The target is a putative pterin-4-alpha-carbinolamine dehydratase from Flavobacteriia.

Target sequence: MEKLTEVQIAEKLKALPHWTFADGYLVSTFQFNDFKECFSAMSRIAFECESHGHHPDWSNRYNRLLIKLITHDAKGVTQKDFDLAGSIEECMISKG

Starting nanobody, numbered sequentially rather than by an antibody scheme: QVQLVESGGGSVQAGGSLRLSCAASGKTEDIIEMGWFRQAPGKEREGVAALIVGFGVTYYADSVKGRFTVSLDNAKNTVYLQMNSLKPEDTALYYCAAAKRPVNLASWNRKADYWGQGTQVTVSA

Structure prediction before any mutation:
Amino acid sequence: MEKLTEVQIAEKLKALPHWTFADGYLVSTFQFNDFKECFSAMSRIAFECESHGHHPDWSNRYNRLLIKLITHDAKGVTQKDFDLAGSIEECMISKG
Amino acid sequence: QVQLVESGGGSVQAGGSLRLSCAASGKTEDIIEMGWFRQAPGKEREGVAALIVGFGVTYYADSVKGRFTVSLDNAKNTVYLQMNSLKPEDTALYYCAAAKRPVNLASWNRKADYWGQGTQVTVSA
């Protein structure tokens, strides 16, 4: 999987309005009602990660989840990161 | 509801510095991103800098990177924009914005949930 250029990343981000590119990562944050809902969301996301064979650098603080995506083997953002970001967004929409 | 009030604008010579403040009030616990945007006469509004509340992640437009710093004082619910090495091209009306989800600077167009009224920055040659 090849590292995307910044121009390519900017174009693909048009489809992901709540994600941005910062410090070499694709980044977003989610807020939930409480820790239980945040952890439940993390569990659902974990299943998506296993399905994709691709995993985030992420941090959770109470009801907030910071997600950072990168493809380490490519030393940058690739289509794998965008595919996973899309699945994460769909996962959050279907759960409501 | 959230209200945003900017302050700290003014006139300065090129090479100078200004610090903008944006005080947030109201139901601020839902805000996860705050940022600064600007609009120069005859130009479209553009993103300048933003930060994700609580995680220390910041973003900057290429044109201001290395010169501007965005920061947050959680105790005061106030976001700051420190502007150094100012250029005449930085002259604009500067707006504070806040969002319930991160807003891509390039995809700016309707994703911020709250906006301030703006504070003018004028940089003389």

All structures and binding effects here are computed, not measured.

The first candidate changes the binder by p.Arg101Leu and p.Asn104Tyr, both in CDR3, and what follows for predicted binding is impairment. Arg101 hydrogen-bonds to target Ser28 and the Thr29 backbone and forms a salt bridge with target Glu89, while leucine finds no lasting partner. Tyr104 reaches target Thr20 and Thr29 but gives up asparagine's hydrogen bonds to the target backbone at Pro17 and Trp19. The pose shifts, plausibly because these polar anchors are gone, and the starting design remains the parent sequence.

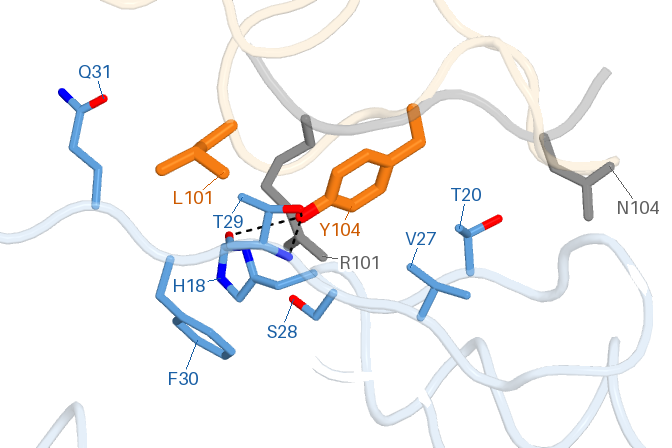
Changes p.Arg101Leu and p.Asn104Tyr near target His18, Thr20, Ser28 and Thr29, with the old binder laid onto the new pose, old side chains gray, new ones orange and target residues blue. These views use one predicted model apiece and draw its polar contacts as dashes; the text follows the consensus of the predictions, so the two can differ.

When introduced together, p.Phe55Tyr in CDR2 and p.Asn104Tyr severely impair predicted binding. Phe55 lies against target Thr29, Ser59, Arg61, Arg64, Leu65 and Leu66, where an added hydroxyl may be awkward to fit. The candidate has no reliable pose, so that is only an inference.

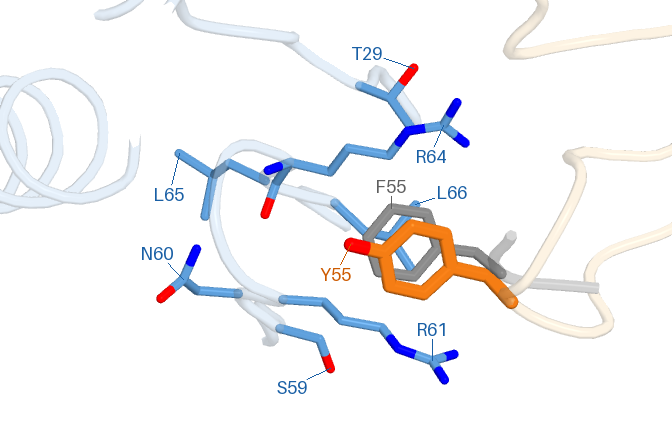
Change p.Phe55Tyr beside target Ser59, Arg61, Arg64 and Leu66.

The computed outcome for p.Phe55Ile with p.Arg101Gly, compared with the parent sequence, is a large loss. Isoleucine is hydrophobic but lacks a flat ring to lay against the target's arginines, and glycine removes the side chain that reaches target His18 and Glu89. No trustworthy complex emerges, and either change could be responsible.

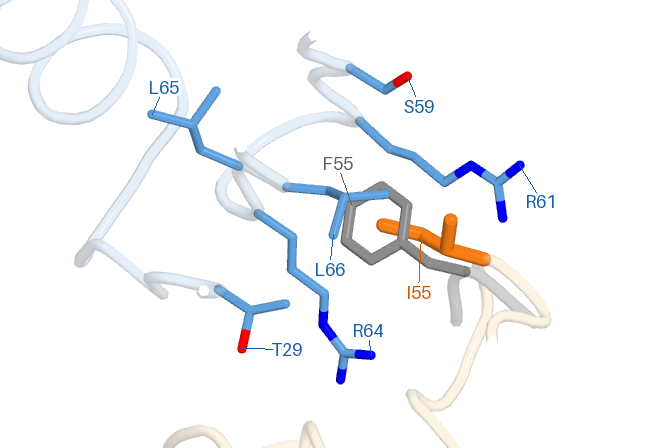
Change p.Phe55Ile with target Thr29, Arg61, Arg64 and Leu66.

On this prediction, p.Asp30Gln and p.Ile32Arg in CDR1 would make binding much weaker. Asp30 only grazes target Gln31, whereas Ile32 nestles against target Thr29, Gln31 and Arg64. Putting a positive charge beside that arginine while removing a nearby negative one may be unfavorable, though the pose is too uncertain to show it.

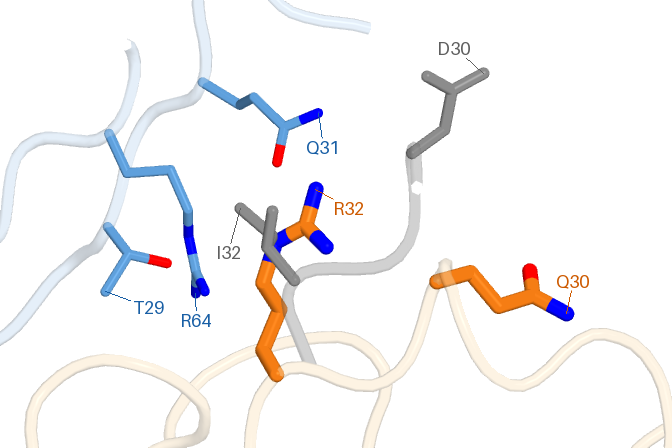
Changes p.Asp30Gln and p.Ile32Arg near target Thr29, Gln31 and Arg64.

In terms of modelled binding, p.Ile31Thr with p.Ile32Leu is neither a gain nor a loss. Thr31 loses the backbone hydrogen bond that Ile31 makes to target Arg64, but Leu32 keeps isoleucine's neighbors and adds target Phe30. Position 32 appears to accept another aliphatic side chain. The parent sequence stays as it is.

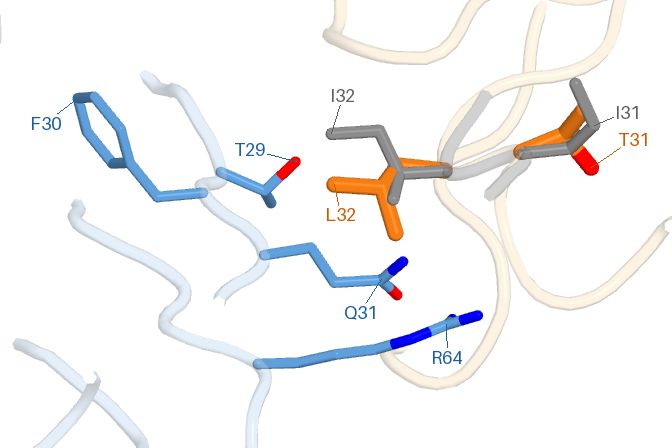
Changes p.Ile31Thr and p.Ile32Leu beside target Thr29, Phe30, Gln31 and Arg64.

Pairing p.Ile31Thr with p.Val57Thr is expected to weaken binding. CDR2 residue Val57 rests on target Leu66, and threonine swaps one of its methyl groups for a hydroxyl, a poorer match for leucine. Since Thr31 is tolerated alongside Leu32, suspicion falls on position 57, but there is no dependable pose to check.

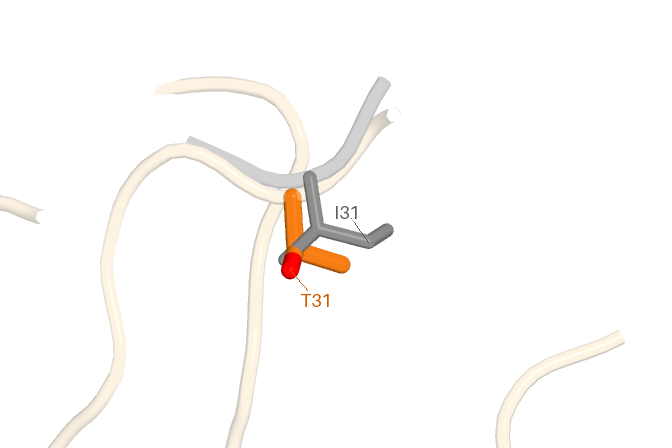
Change p.Ile31Thr, with no target residue close enough to be drawn.

Next the binder is changed by p.Glu29Trp and p.Arg101His, and predicted binding suffers. Glu29, in CDR1, hydrogen-bonds to target Arg64 through its backbone, which a bulky indole might displace. Histidine is shorter than arginine and mostly uncharged, so it is unlikely to reproduce the contacts at 101. The placement of this candidate is unresolved.

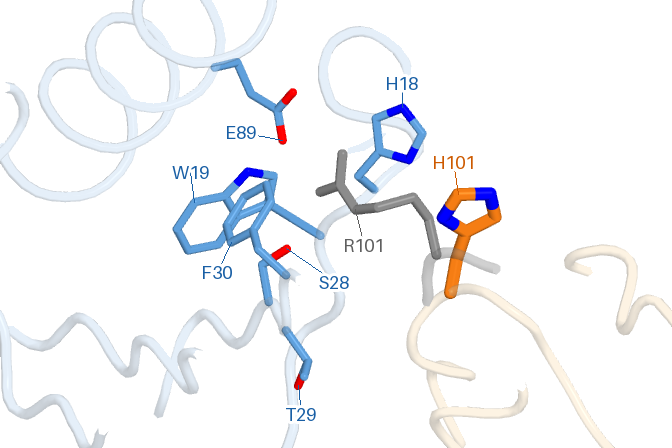
Change p.Arg101His near target His18, Ser28, Thr29 and Glu89.

Introduced into CDR2, p.Ile52Val and p.Val57Pro impair modelled binding. Valine shortens the side chain that meets target Thr29, while proline constrains the backbone where the binder touches target Leu66. Either could loosen the loop's fit, and no convincing pose is available to separate them.

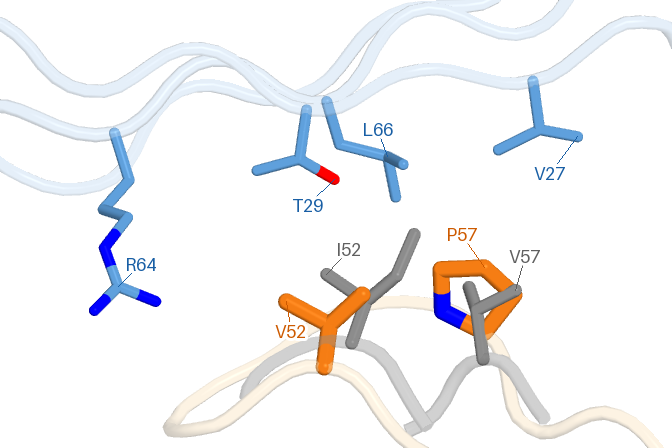
Changes p.Ile52Val and p.Val57Pro with target Val27, Thr29, Arg64 and Leu66.

For p.Phe55Leu with p.Tyr59Asn, the predicted result against the parent sequence is a loss. CDR2 gives up the ring by target Arg61 and Arg64 as well as the one covering target Thr20 and Ala22. Smaller side chains probably cover this strand surface less well, although the candidate's pose is uncertain.

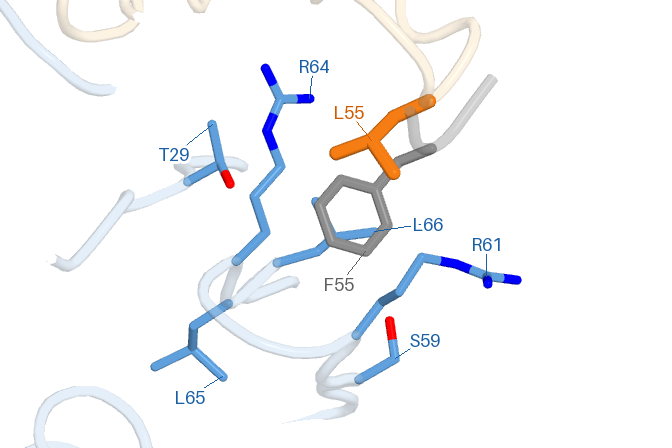
Change p.Phe55Leu beside target Arg61, Arg64, Leu65 and Leu66.

By the prediction, p.Val53Ser and p.Arg101Ile would leave binding far weaker. Val53 in CDR2 bonds to target Arg64 through its backbone, which serine could in principle still do. Isoleucine at 101 offers neither charge nor side-chain hydrogen bonds, making it the likelier culprit, but no well-defined complex supports the assignment.

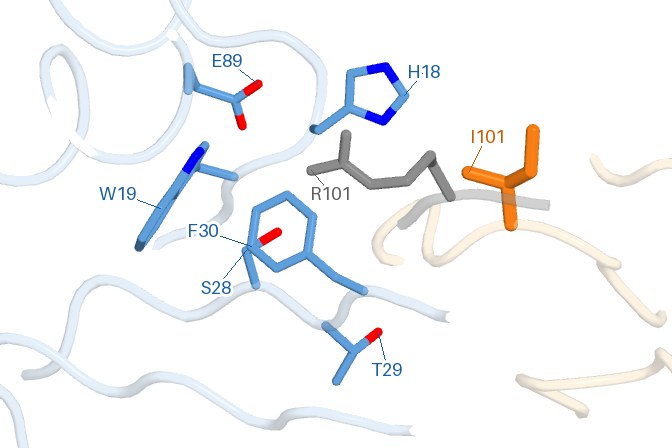
Change p.Arg101Ile near target His18, Ser28, Thr29 and Glu89.

For computed binding, p.Phe55Tyr with p.Ser107Gly is a step backward. Ser107 in CDR3 only brushes target Pro17, so glycine removes little contact, though it may make the loop floppier. The binder again fails to settle into a clear pose with tyrosine at 55, which adds to the doubt about that hydroxyl.

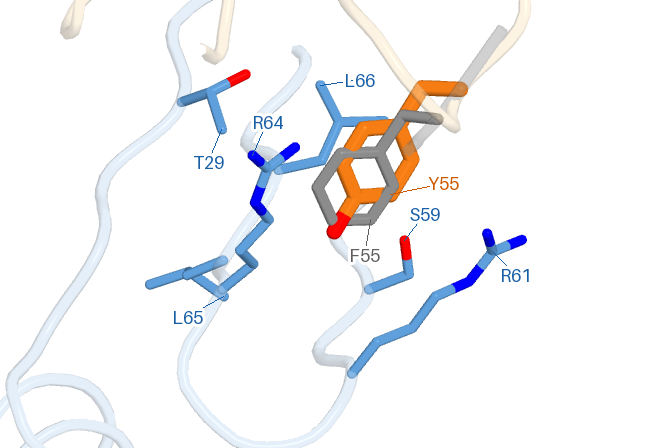
Change p.Phe55Tyr among target Thr29, Ser59, Arg61, Arg64 and Leu66.

Together, p.Glu29Ser and p.Pro102Gln are expected to leave binding about as it is. Ser29 keeps the backbone bond to target Arg64 and adds one to target Gln31. In CDR3, Gln102 retains proline's backbone bond to target His18 and forms new hydrogen bonds to target Val27 and Thr29. Meanwhile the binder's Arg101 loses its bonds to target Ser28 and Thr29, so the gains may simply be offset. Neither change is kept.

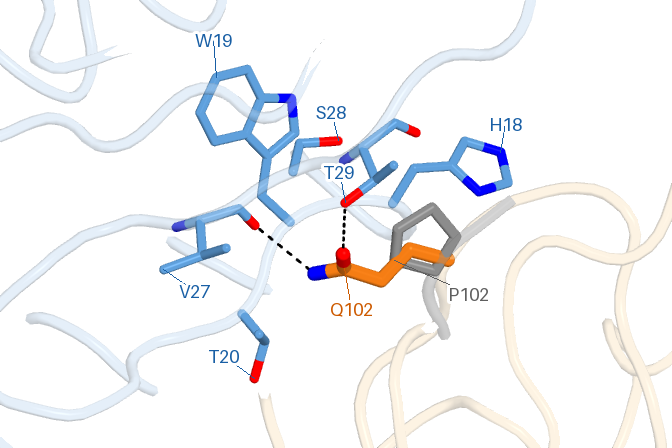
Change p.Pro102Gln with target His18, Val27, Ser28 and Thr29.

With CDR3 changed by p.Pro102Met and p.Val103Tyr, what follows is a large enhancement of predicted binding. Met102 keeps the backbone bond to target His18 and extends proline's contact with target Ser28 and Thr29 to Thr20 and Val27. Where Val103 hardly reaches target Pro17, Tyr103 lies against target His18. The binder's Arg101 trades its bonds to target Ser28 and Thr29 for one to His18, and its Ser107 settles against target Pro17. Fuller coverage of this loop and strand is a likely explanation, though neither change can be credited alone. This becomes the parent sequence.

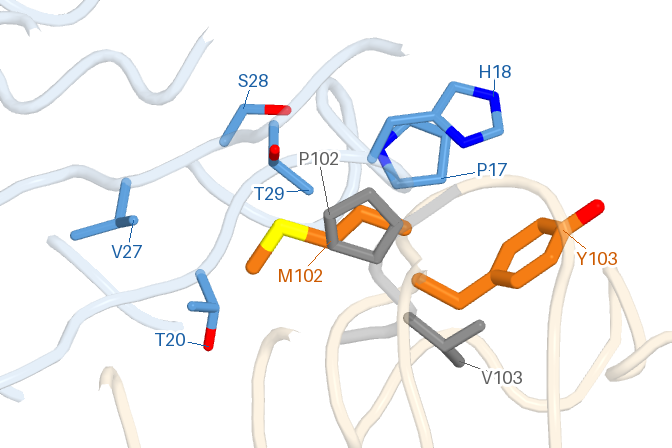
Changes p.Pro102Met and p.Val103Tyr beside target Pro17, His18, Thr20, Val27, Ser28 and Thr29.

Added to this new parent sequence, p.Val57Pro and p.Ser107Ala sharply impair predicted binding. Pro57 leaves target Leu66 for Ala22 and Val27, and Ala107 loses touch with target Pro17. The binder's Gly54 no longer bonds to target Arg61, and its Glu29 and Ile32 let go of target Arg64. This suggests that proline disturbs the seating of CDR2 and its neighbors.

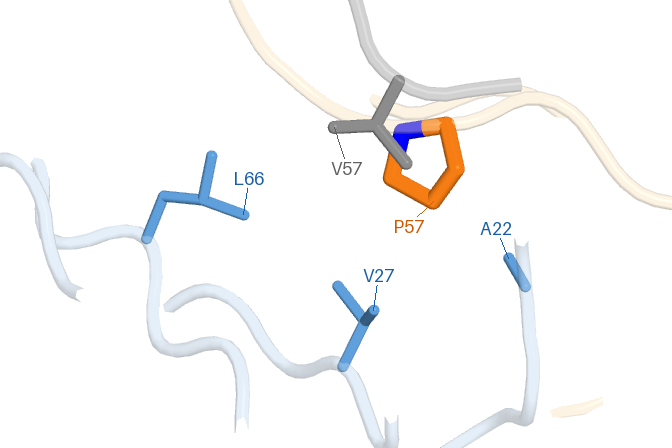
Change p.Val57Pro with target Ala22, Val27 and Leu66.

The modelled outcome for p.Arg101Lys with p.Trp108Met, both in CDR3, is a gain. Lysine keeps the positive charge but only skims target His18, losing arginine's hydrogen bond there and the salt bridge to target Glu89. Neither residue at 108 makes steady contact with the target. The binder's Ser107 gains a bond to the target Pro17 backbone, while CDR1 loses its backbone bonds to target Arg64. The contacts do not explain the gain, but the salt bridge appears dispensable. Both changes are carried forward.

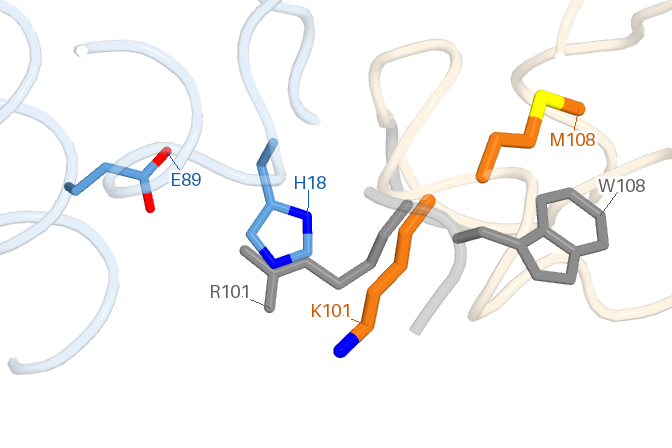
Changes p.Arg101Lys and p.Trp108Met, shown with target His18 and Glu89.

On this prediction, p.Glu33Leu in CDR1 and p.Ser107Ala would make binding stronger. Position 33 has no steady target partner before or after. Ala107 gives up serine's hydrogen bond but stays against target Pro17, and the binder's Asn104 gains packing and hydrogen bonds with that proline. CDR3 may be seating more snugly, with or without indirect help from Leu33. The pair joins the parent sequence, and it points to Pro57 as the main problem in the earlier candidate carrying Ala107.

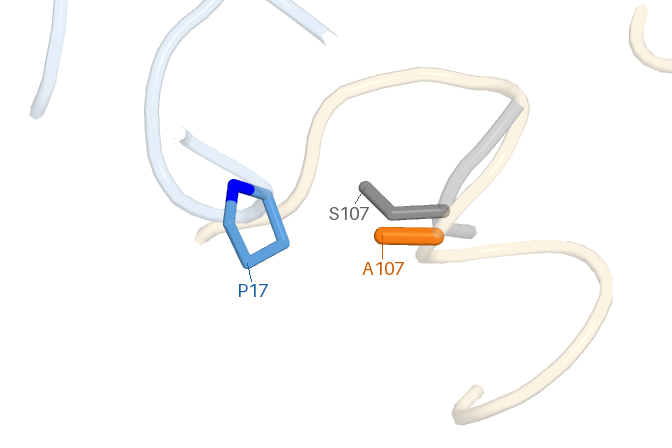
Change p.Ser107Ala next to target Pro17.

In terms of predicted binding, p.Phe55Tyr with p.Asn104Asp is a long step backward. Tyr55 hydrogen-bonds to the target backbone at Ser59 and Arg64 but no longer packs against Arg64. Asp104 keeps only the backbone-to-backbone bond with target Pro17, losing asparagine's other bonds to target Leu16, Pro17 and Trp19, probably because a carboxylate cannot donate to backbone carbonyls. The binder's Lys101 and Ala107 also lose contact with that target loop.

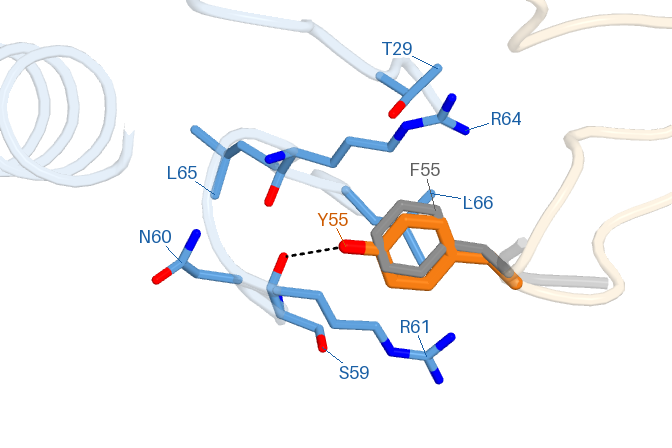
Change p.Phe55Tyr near target Ser59, Arg61, Arg64 and Leu66.

The combination of p.Lys101Arg and p.Met102Gln is expected to leave binding essentially unchanged. Arg101 regains a hydrogen bond to target His18. Gln102 keeps the backbone bond to His18 and the contact with target Ser28 and Thr29, but not with Thr20. Both positions seem to allow some latitude, unless opposing effects cancel, and the parent sequence is retained.

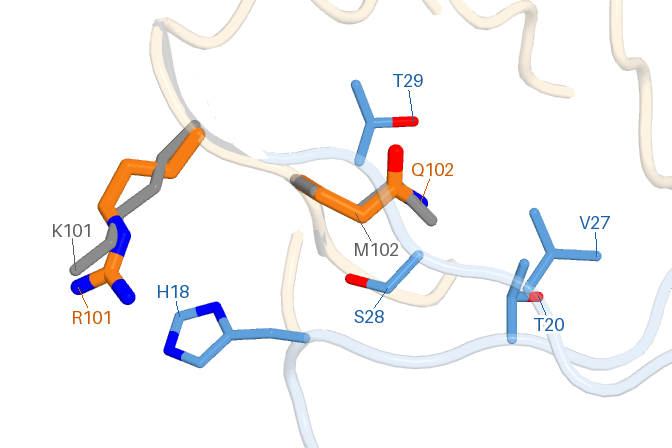
Changes p.Lys101Arg and p.Met102Gln with target His18, Thr20, Ser28 and Thr29.

The best design overall carries p.Glu33Leu, p.Arg101Lys, p.Pro102Met, p.Val103Tyr, p.Ser107Ala and p.Trp108Met. It is predicted to bind far better than the starting nanobody, with a confidently modelled interface.

Final sequence: QVQLVESGGGSVQAGGSLRLSCAASGKTEDIILMGWFRQAPGKEREGVAALIVGFGVTYYADSVKGRFTVSLDNAKNTVYLQMNSLKPEDTALYYCAAAKKMYNLAAMNRKADYWGQGTQVTVSA

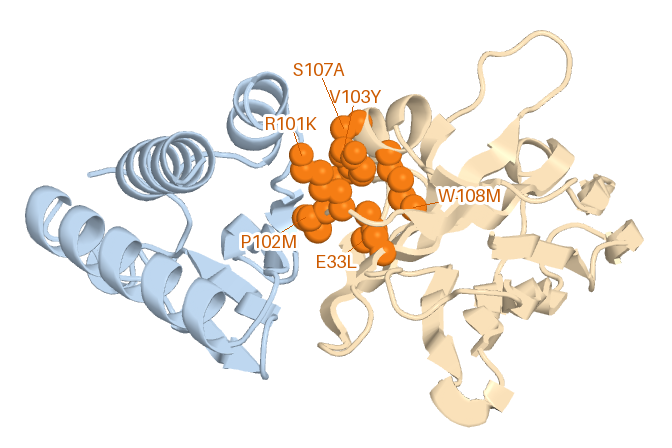
The whole final complex, with the target pale blue, the binder pale orange and side chains that differ from the start as orange spheres.

The predictions favor a binder that holds two parts of this target, bearing in mind that every change is tested in a pair. On the target strands around Thr29, Arg61, Arg64 and Leu66, they favor phenylalanine at binder position 55, valine at 57 and an aliphatic residue at 32. Binder residues Ile52 and Tyr59 extend that coverage, while Val53 and Gly54 supply backbone hydrogen bonds to the target's arginines.

Along target Leu16 to Thr20 and the nearby Ser28 and Thr29, they favor a CDR3 with lysine or arginine at 101, methionine or perhaps glutamine at 102, tyrosine at 103, and asparagine at 104 to bond with the exposed target backbone. A small residue at 107 fits against target Pro17. Binder residues Leu33 and Met108 accompany predicted gains without any clear interface role.

The predictions argue against tyrosine or aliphatic replacements at binder position 55, proline or threonine at 57, arginine at 32, loss of the long basic side chain at 101, and tyrosine or aspartate at 104.